One isoleucine, in a loop near the start of the target chain, has side chains from two binder helices gathered around it. The target is a ubiquitin-like domain-containing protein from Myrtoideae, and the design is a 92-residue minibinder.

Target sequence: MAAPITSIGTERIDVRVRGQDDRILYFKINRTARLSRLFNIYCERRQLDVQTVQFLYEGNRITGNQTPQALGLEDGAELCAFVHQTGGGRQQHGHPISR

Starting binder: SKESEEMRAELISYLEKLYEKNIVAPGDKKKAKEFKSIFKKFKKAVKDPKKYDESLKNVRQLAELMGLTESEVEKLAQLFNDLFVYPEPLNQ

Folding the sequences together gives this model.
Amino acid sequence: MAAPITSIGTERIDVRVRGQDDRILYFKINRTARLSRLFNIYCERRQLDVQTVQFLYEGNRITGNQTPQALGLEDGAELCAFVHQTGGGRQQHGHPISR
Amino acid sequence: SKESEEMRAELISYLEKLYEKNIVAPGDKKKAKEFKSIFKKFKKAVKDPKKYDESLKNVRQLAELMGLTESEVEKLAQLFNDLFVYPEPLNQ
Repeated sequence: MAAPITSIGTERIDVRVRGQDDRILYFKINRTARLSRLFNIYCERRQLDVQTVQFLYEGNRITGNQTPQALGLEDGAELCAFVHQTGGGRQQHGHPISR
Repeated sequence: SKESEEMRAELISYLEKLYEKNIVAPGDKKKAKEFKSIFKKFKKAVKDPKKYDESLKNVRQLAELMGLTESEVEKLAQLFNDLFVYPEPLNQ
């Protein structure tokens, strides 16, 4: 079977990302695209540093090298985004971190 | 975004490499003209998330015109598929 051209532009699905504030952003993504693209765009839109955000699917951490296909995401799947908390008294005691 | 621009540039660069190998090196002037026409449209459409269907049609036409090997199609597909992640709503 010579199906290589049809692998260009695989099926796209809708995925939504819910933040800690319950705000939801919706994305359309190819099933074989790496999720790092979605993570980066989400963080850009929410003005977050992607390195401070964890993404979860059904309670499990997911990484940017995974794809919707590898995770078995179906159309309408929901991801959650958590910004790292400094709940240990992030004060980082009196030392301002400039930069 | 800067990442999207870099990925678009990588995709475009790869298409140019394929063009040189599969159309220019064999000297097919008719296909060269056809490639350039479609490629110009592709480069404009690929910047616009609302034109996903046009971008897909154009890149498949380019791939068909060039007669790519399976491995070339696989790489082209990865570059194209990774690029198109769009937040919604995009003017719906």

That isoleucine is target I8. The binder's third and fourth helices surround it, its first helix meets target R37, and its tail runs along the target strand carrying Y26 and K28. All structures and outcomes here come from computation, with no affinity measured. Each variant is built on and compared with the parent, the best design up to that point.

Q: What does L76F/F80A do in the binder's fourth helix?

A: The variant is less likely to bind, by the model. In the parent, both side chains rest against target I8, and F80 also covers G9. The variant cannot be placed reliably on the target. Enlarging one side chain while shrinking its neighbor may spoil the fit around I8, but their effects cannot be separated.

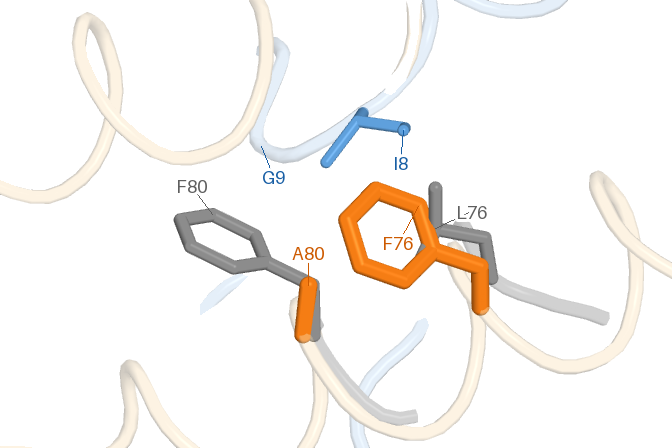
L76F/F80A near target I8 and G9, with old side chains in gray, new ones in orange and target residues in blue. Throughout, dashed lines are the polar contacts of just the one model drawn; the text goes by what most predictions agree on, which may be fewer bonds.

Q: How does E64Q/V85T fare?

A: It ranks worse. Binder position 64, in the third helix, only grazes target I5 either way. V85, in the tail, sits among target I29, L38, I41 and R37, whereas T85 trades that packing for a hydrogen bond to R37. Binder E3 and S4 also lose hydrogen bonds. A hydroxyl may be a poor exchange for a methyl in such greasy surroundings.

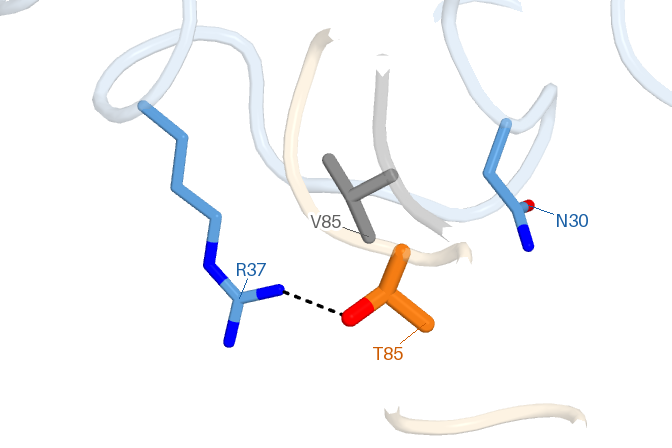
V85T near target N30 and R37, with the old binder superimposed on the new pose.

Q: What happens with D82Q/V85W?

A: The modelled interaction gets weaker. Binder D82, in the fourth helix, makes a salt bridge with target R34 and a hydrogen bond to its backbone, while neutral Q82 finds no lasting partner. W85 gives up valine's packing and merely brushes target R12, K28 and I29, suggesting that it is too bulky for the spot. Either loss could be responsible.

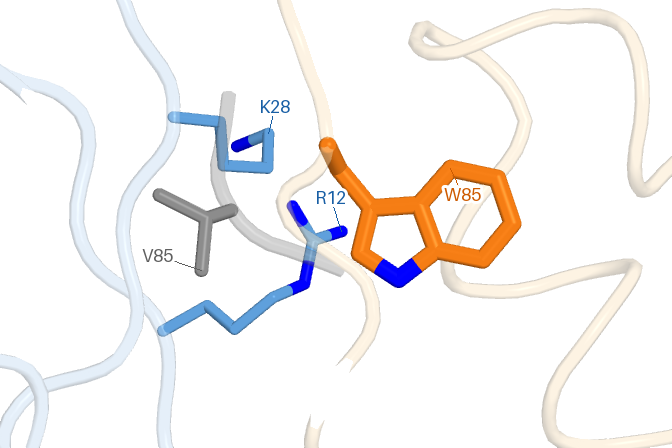
V85W near target R12 and K28, with the old binder overlaid on the new pose.

Q: What about S4D/F80Y/Y86V?

A: The ranking is essentially unchanged, so the parent stays. In the first helix, D4 turns a hydrogen bond with target R37 into a salt bridge. Y80 covers target I8 and G9 as phenylalanine does. In the tail, V86 keeps the hydrogen bond to target K28, which joins backbone to backbone and needs no particular side chain.

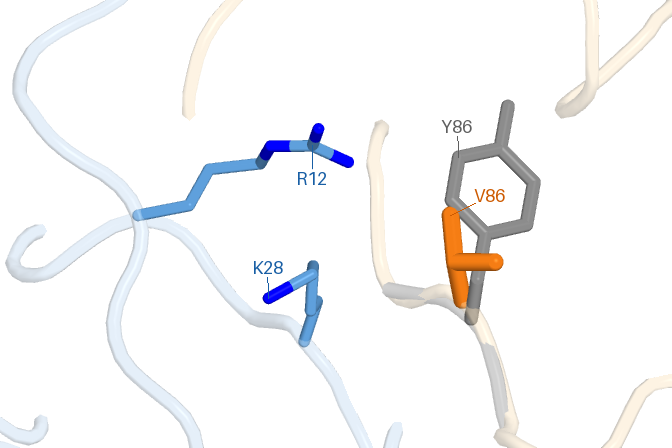
Y86V beside target R12 and K28.

Q: What comes of R60A/A63P/L83Q?

A: This variant is expected to be a weaker binder. From the third helix, R60 lies against target I5 and hydrogen bonds to the backbone of I8. Alanine is too short to do either well. P63 packs more closely on target I5 and I8, though proline can strain a helix. In the fourth helix, Q83 loses leucine's faint contact with target R37.

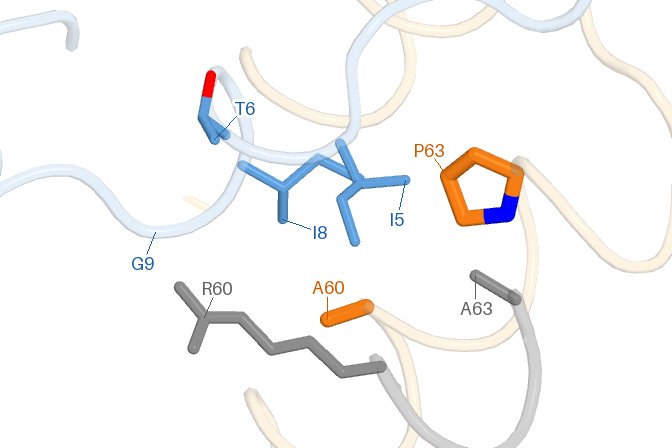
R60A/A63P beside target I5, T6, I8 and G9.

Q: What does E88W do on its own?

A: The variant ranks better and becomes the parent. In the tail, E88 sits near target D14, a negative charge beside another. Tryptophan removes that pairing, keeps the backbone hydrogen bond and packing with target Y26, and also lies against K28. This replacement earns the credit, probably through both relief of repulsion and a broader contact surface.

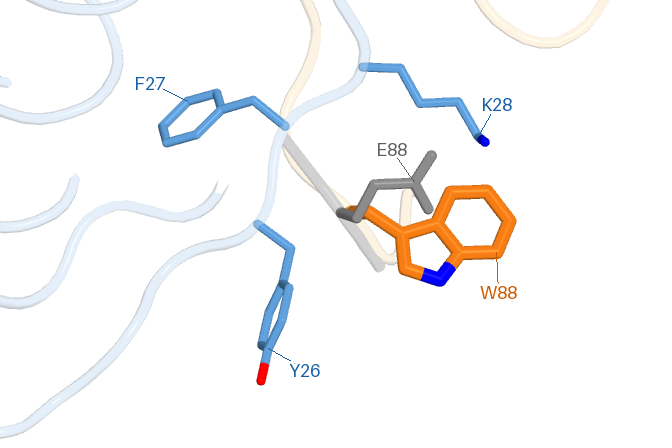
E88W beside target Y26, F27 and K28.

Q: How does S4D/V85T compare?

A: The model rates it about level with the parent, and it is not kept. D4 again forms a salt bridge with target R37. This time T85 stays against target I29 and L38, losing the packing on R37 and I41. Threonine, which is shaped like valine, seems tolerable in this combination.

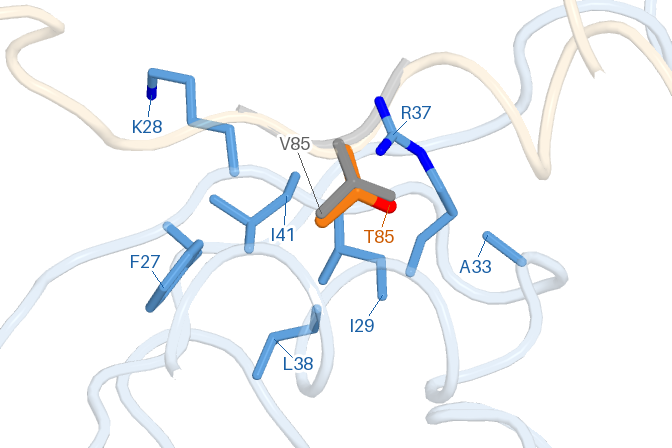
V85T among target I29, R37, L38 and I41.

Q: What is the effect of N81D/L90P?

A: The modelled interaction gets stronger, and both replacements carry forward. D81, in the fourth helix, keeps asparagine's hydrogen bonds to target T32 and the G9 backbone, along with its packing on N30, but loses the bonds to S7 and N30. In the tail, P90 lightly meets target R45, where leucine has no stable contact. These contacts do not explain the gain, although proline might help by stiffening the tail.

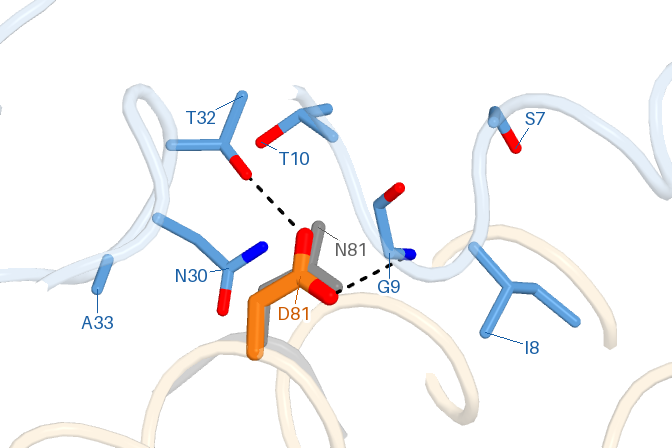
N81D among target S7, G9, N30 and T32.

Q: Where does S4T/Q78N/D82M land?

A: It ranks below the parent. T4 preserves the hydrogen bond to target R37. In the fourth helix, the shorter N78 loses glutamine's bond to the target T32 backbone. M82 packs against target A33, R34 and R37 but cannot form aspartate's salt bridge with R34. Both variants that remove D82 fare worse, hinting that its charge matters, though neither isolates it.

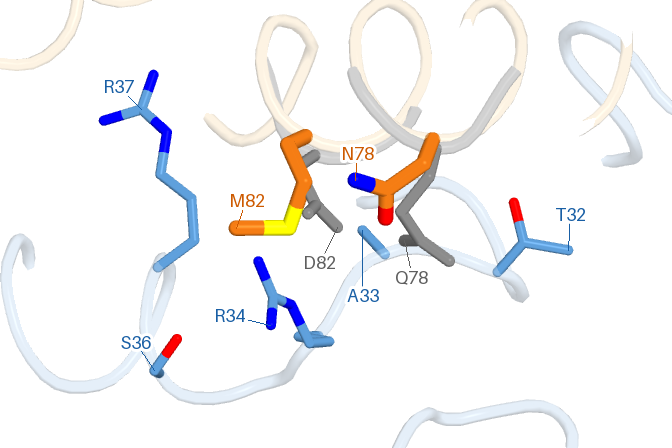
Q78N/D82M beside target T32, A33, R34 and R37.

Q: What does F80Y do alone?

A: By the model, the variant is less likely to bind. Both rings cover target I8 and G9, and the added hydroxyl finds no hydrogen bond on the target. Binder E3 loses its packing on target N40, far from the replacement, so the contacts offer no clear explanation.

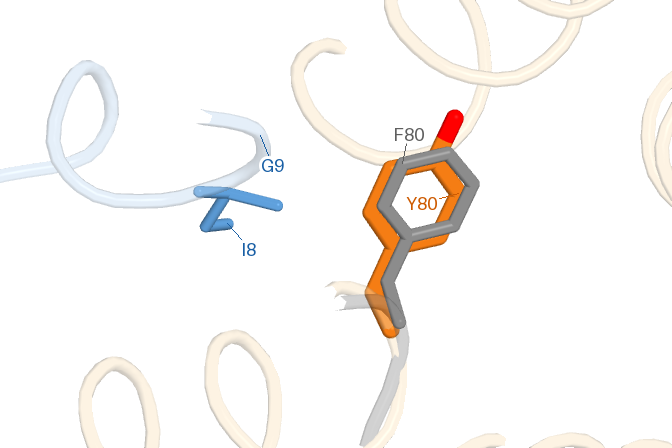
F80Y beside target I8 and G9.

Q: How about Y52E/A63M/A77S?

A: It ranks far worse. In the third helix, E52 gains a salt bridge with target R12 but loses tyrosine's hydrogen bond to N30. M63 packs on target I5, and S77 puts a polar group against I8. Meanwhile binder V73 and L76 lose their hold on I8, and F80 comes off G9. That loosened hydrophobic cluster plausibly costs more than the salt bridge returns.

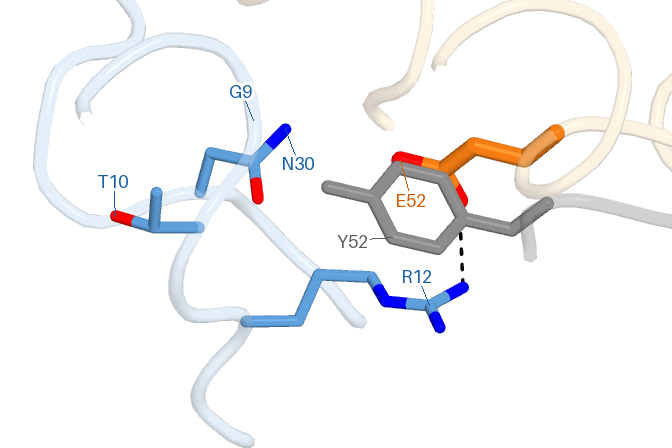
Y52E near target G9, R12 and N30.

Q: What follows from V73I/D81P?

A: The modelled interaction becomes much weaker, and no dependable bound arrangement emerges. In the parent's fourth helix, V73 packs on target P4, I5 and I8, while D81 hydrogen bonds to G9 and T32. Proline lacks aspartate's polar side chain and may distort the helix. That makes it the likelier cause, though I73 could contribute.

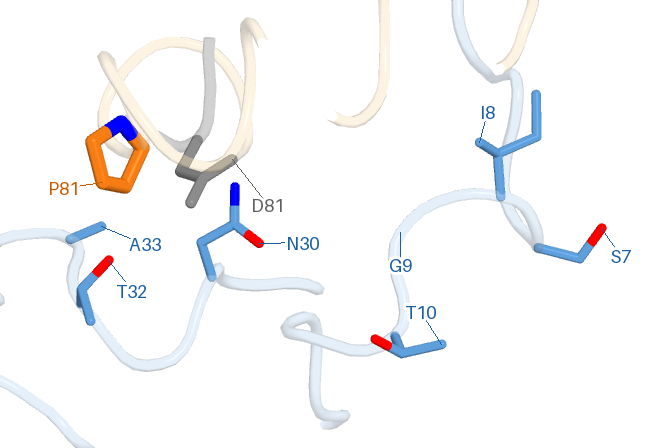
D81P near target G9, N30 and T32.

Q: How does E70L/F84L turn out?

A: This variant is more likely to bind, by the model, and takes over as parent. L70, in the fourth helix, skims target M1 and A3, where glutamate skims only M1. L84, in the tail, stays in light contact with target K28 and N30. Binder D81 gains packing on target A33. A subtle improvement in seating is possible, but such small changes leave the cause unclear.

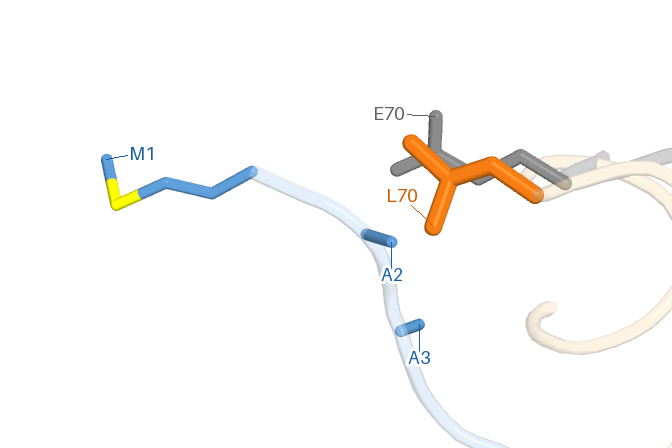
E70L near target M1, A2 and A3.

Q: What does Y52L/V85W/W88D produce?

A: A much weaker binder is expected, and the model cannot settle on a complex. L52 cannot make tyrosine's hydrogen bond to target N30. W85 brings a large ring to the place valine fills among target I29, R37 and L38. D88 removes the ring lying on target K28 and may restore the repulsion with D14. Any of these could contribute.

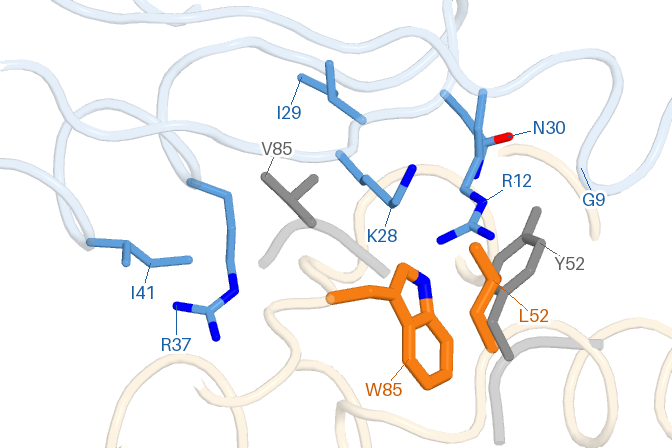
Y52L/V85W near target R12, I29, N30 and R37, with the variant superimposed on the parent's pose.

Q: What happens with S4Y/F80Y/Y86D?

A: It ranks better, and all three replacements pass into the new parent. Y4 packs against target R37 in place of serine's hydrogen bond. D86 exchanges tyrosine's hydrogen bond to target R12 for a salt bridge and keeps the backbone bond to K28. Binder L84 gains a backbone bond to R12 too, while Y52 loses its bond to target N30. Y80 still covers target I8 and G9. Since F80Y alone ranks worse in an earlier parent, the gain probably comes from positions 4 or 86.

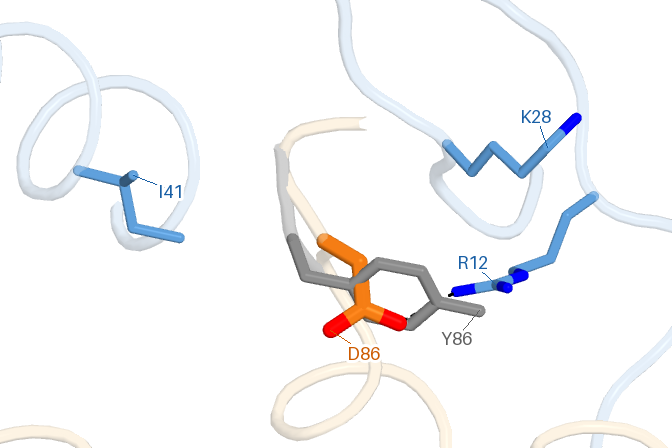
Y86D near target R12, K28 and I41.

Q: How does V73I/D81Y perform?

A: The predicted interaction weakens. I73 keeps contact with target I8 and adds A3. Y81 hydrogen bonds to the backbone of target S7 and G9 but loses aspartate's bond to T32. Binder L70 and L76 also come away from target P4 and I8, respectively, so the larger side chains may be nudging the fourth helix out of place.

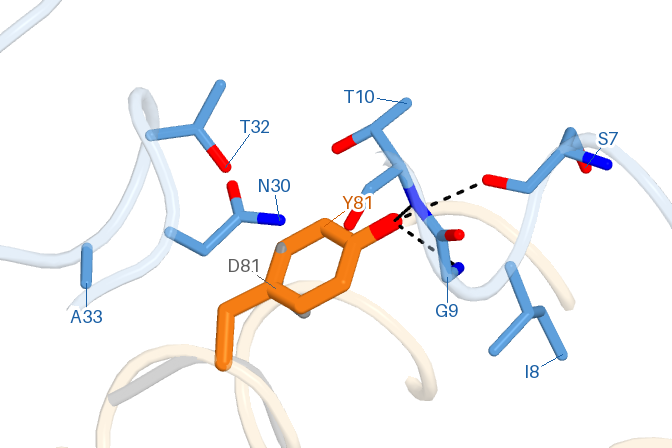
D81Y among target S7, G9, N30 and T32.

Q: And V73L/A77G?

A: The ranking holds about steady, and the parent is retained. L73 reaches target P4 and I5 as well as I8. G77, lacking alanine's methyl, keeps only a trace of contact with I8, and binder L70 loses its packing on P4. The gains and losses may simply cancel.

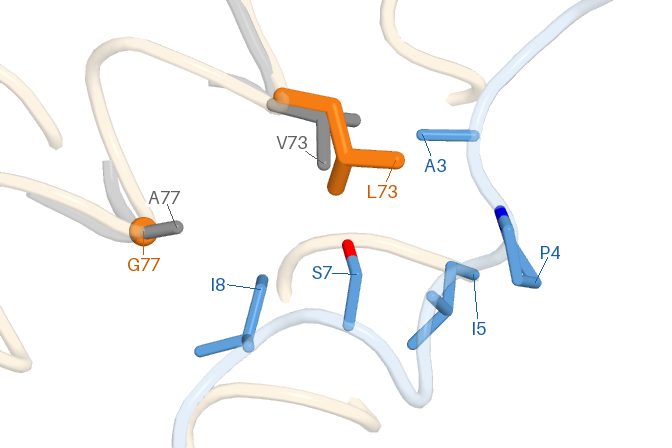
V73L/A77G beside target P4, I5 and I8.

Q: What results from L56I/Q78R/D81E?

A: By the model, this variant is far less likely to bind. In the third helix, I56 keeps leucine's contact with target G9 but loses I8, which binder L76 also lets go. R78 drops the hydrogen bond to the target T32 backbone and only grazes R34, a like charge. E81 retains the bonds to target G9 and T32, though its extra length may shift the helix. Thinner packing around I8 is again a plausible cause.

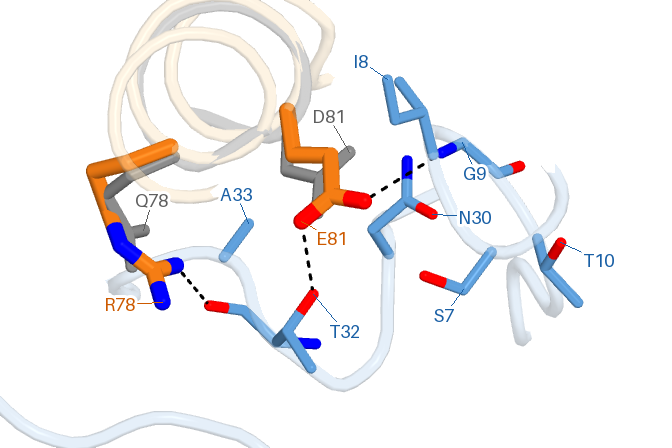
Q78R/D81E near target G9, N30, T32 and A33.

The best design overall carries S4Y/E70L/F80Y/N81D/F84L/Y86D/E88W/L90P. It ranks far better than the starting binder, and its interface is predicted with confidence.

Final binder: SKEYEEMRAELISYLEKLYEKNIVAPGDKKKAKEFKSIFKKFKKAVKDPKKYDESLKNVRQLAELMGLTLSEVEKLAQLYDDLLVDPWPPNQ

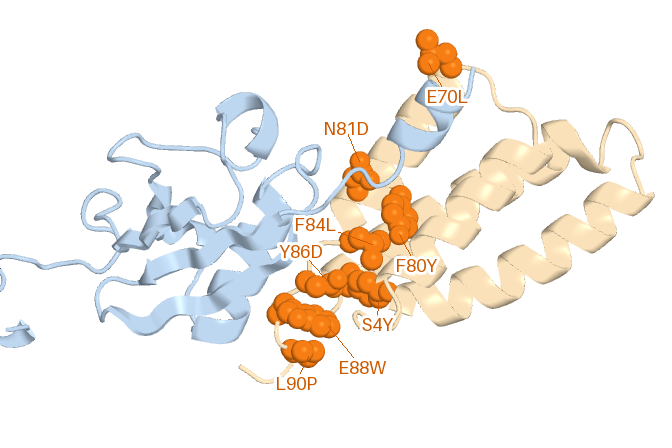
The final complex, with the target in pale blue, the binder in pale orange and side chains that differ from the start as orange spheres.

For this target, the predictions favor close hydrophobic packing around its I8, supplied by binder L56, V73, L76, A77 and an aromatic ring at 80. Binder R60 and Q78 add hydrogen bonds to the target backbone, and Y52 lies against target R12. At binder position 81, the model prefers a short polar side chain that reaches target G9 and T32. Variants with proline, tyrosine or glutamate there all rank worse, though always alongside other replacements.

The target's arginines are met by acids: binder E3 at R37, D82 at R34 and D86 at R12, with Y4 and M7 also packing on R37. In the tail, the predictions favor compact V85 against target I29, L38 and I41, P87 against F27, and backbone pairing with Y26 and K28. Tryptophan at binder position 88 is the one gain traced to a single replacement.

The modelled results argue against an acid at 88, great bulk at 85, removing the charge at 82 and loosening the cluster around target I8. An added salt bridge does not by itself ensure a better ranking, so judge each one together with the packing that changes around it.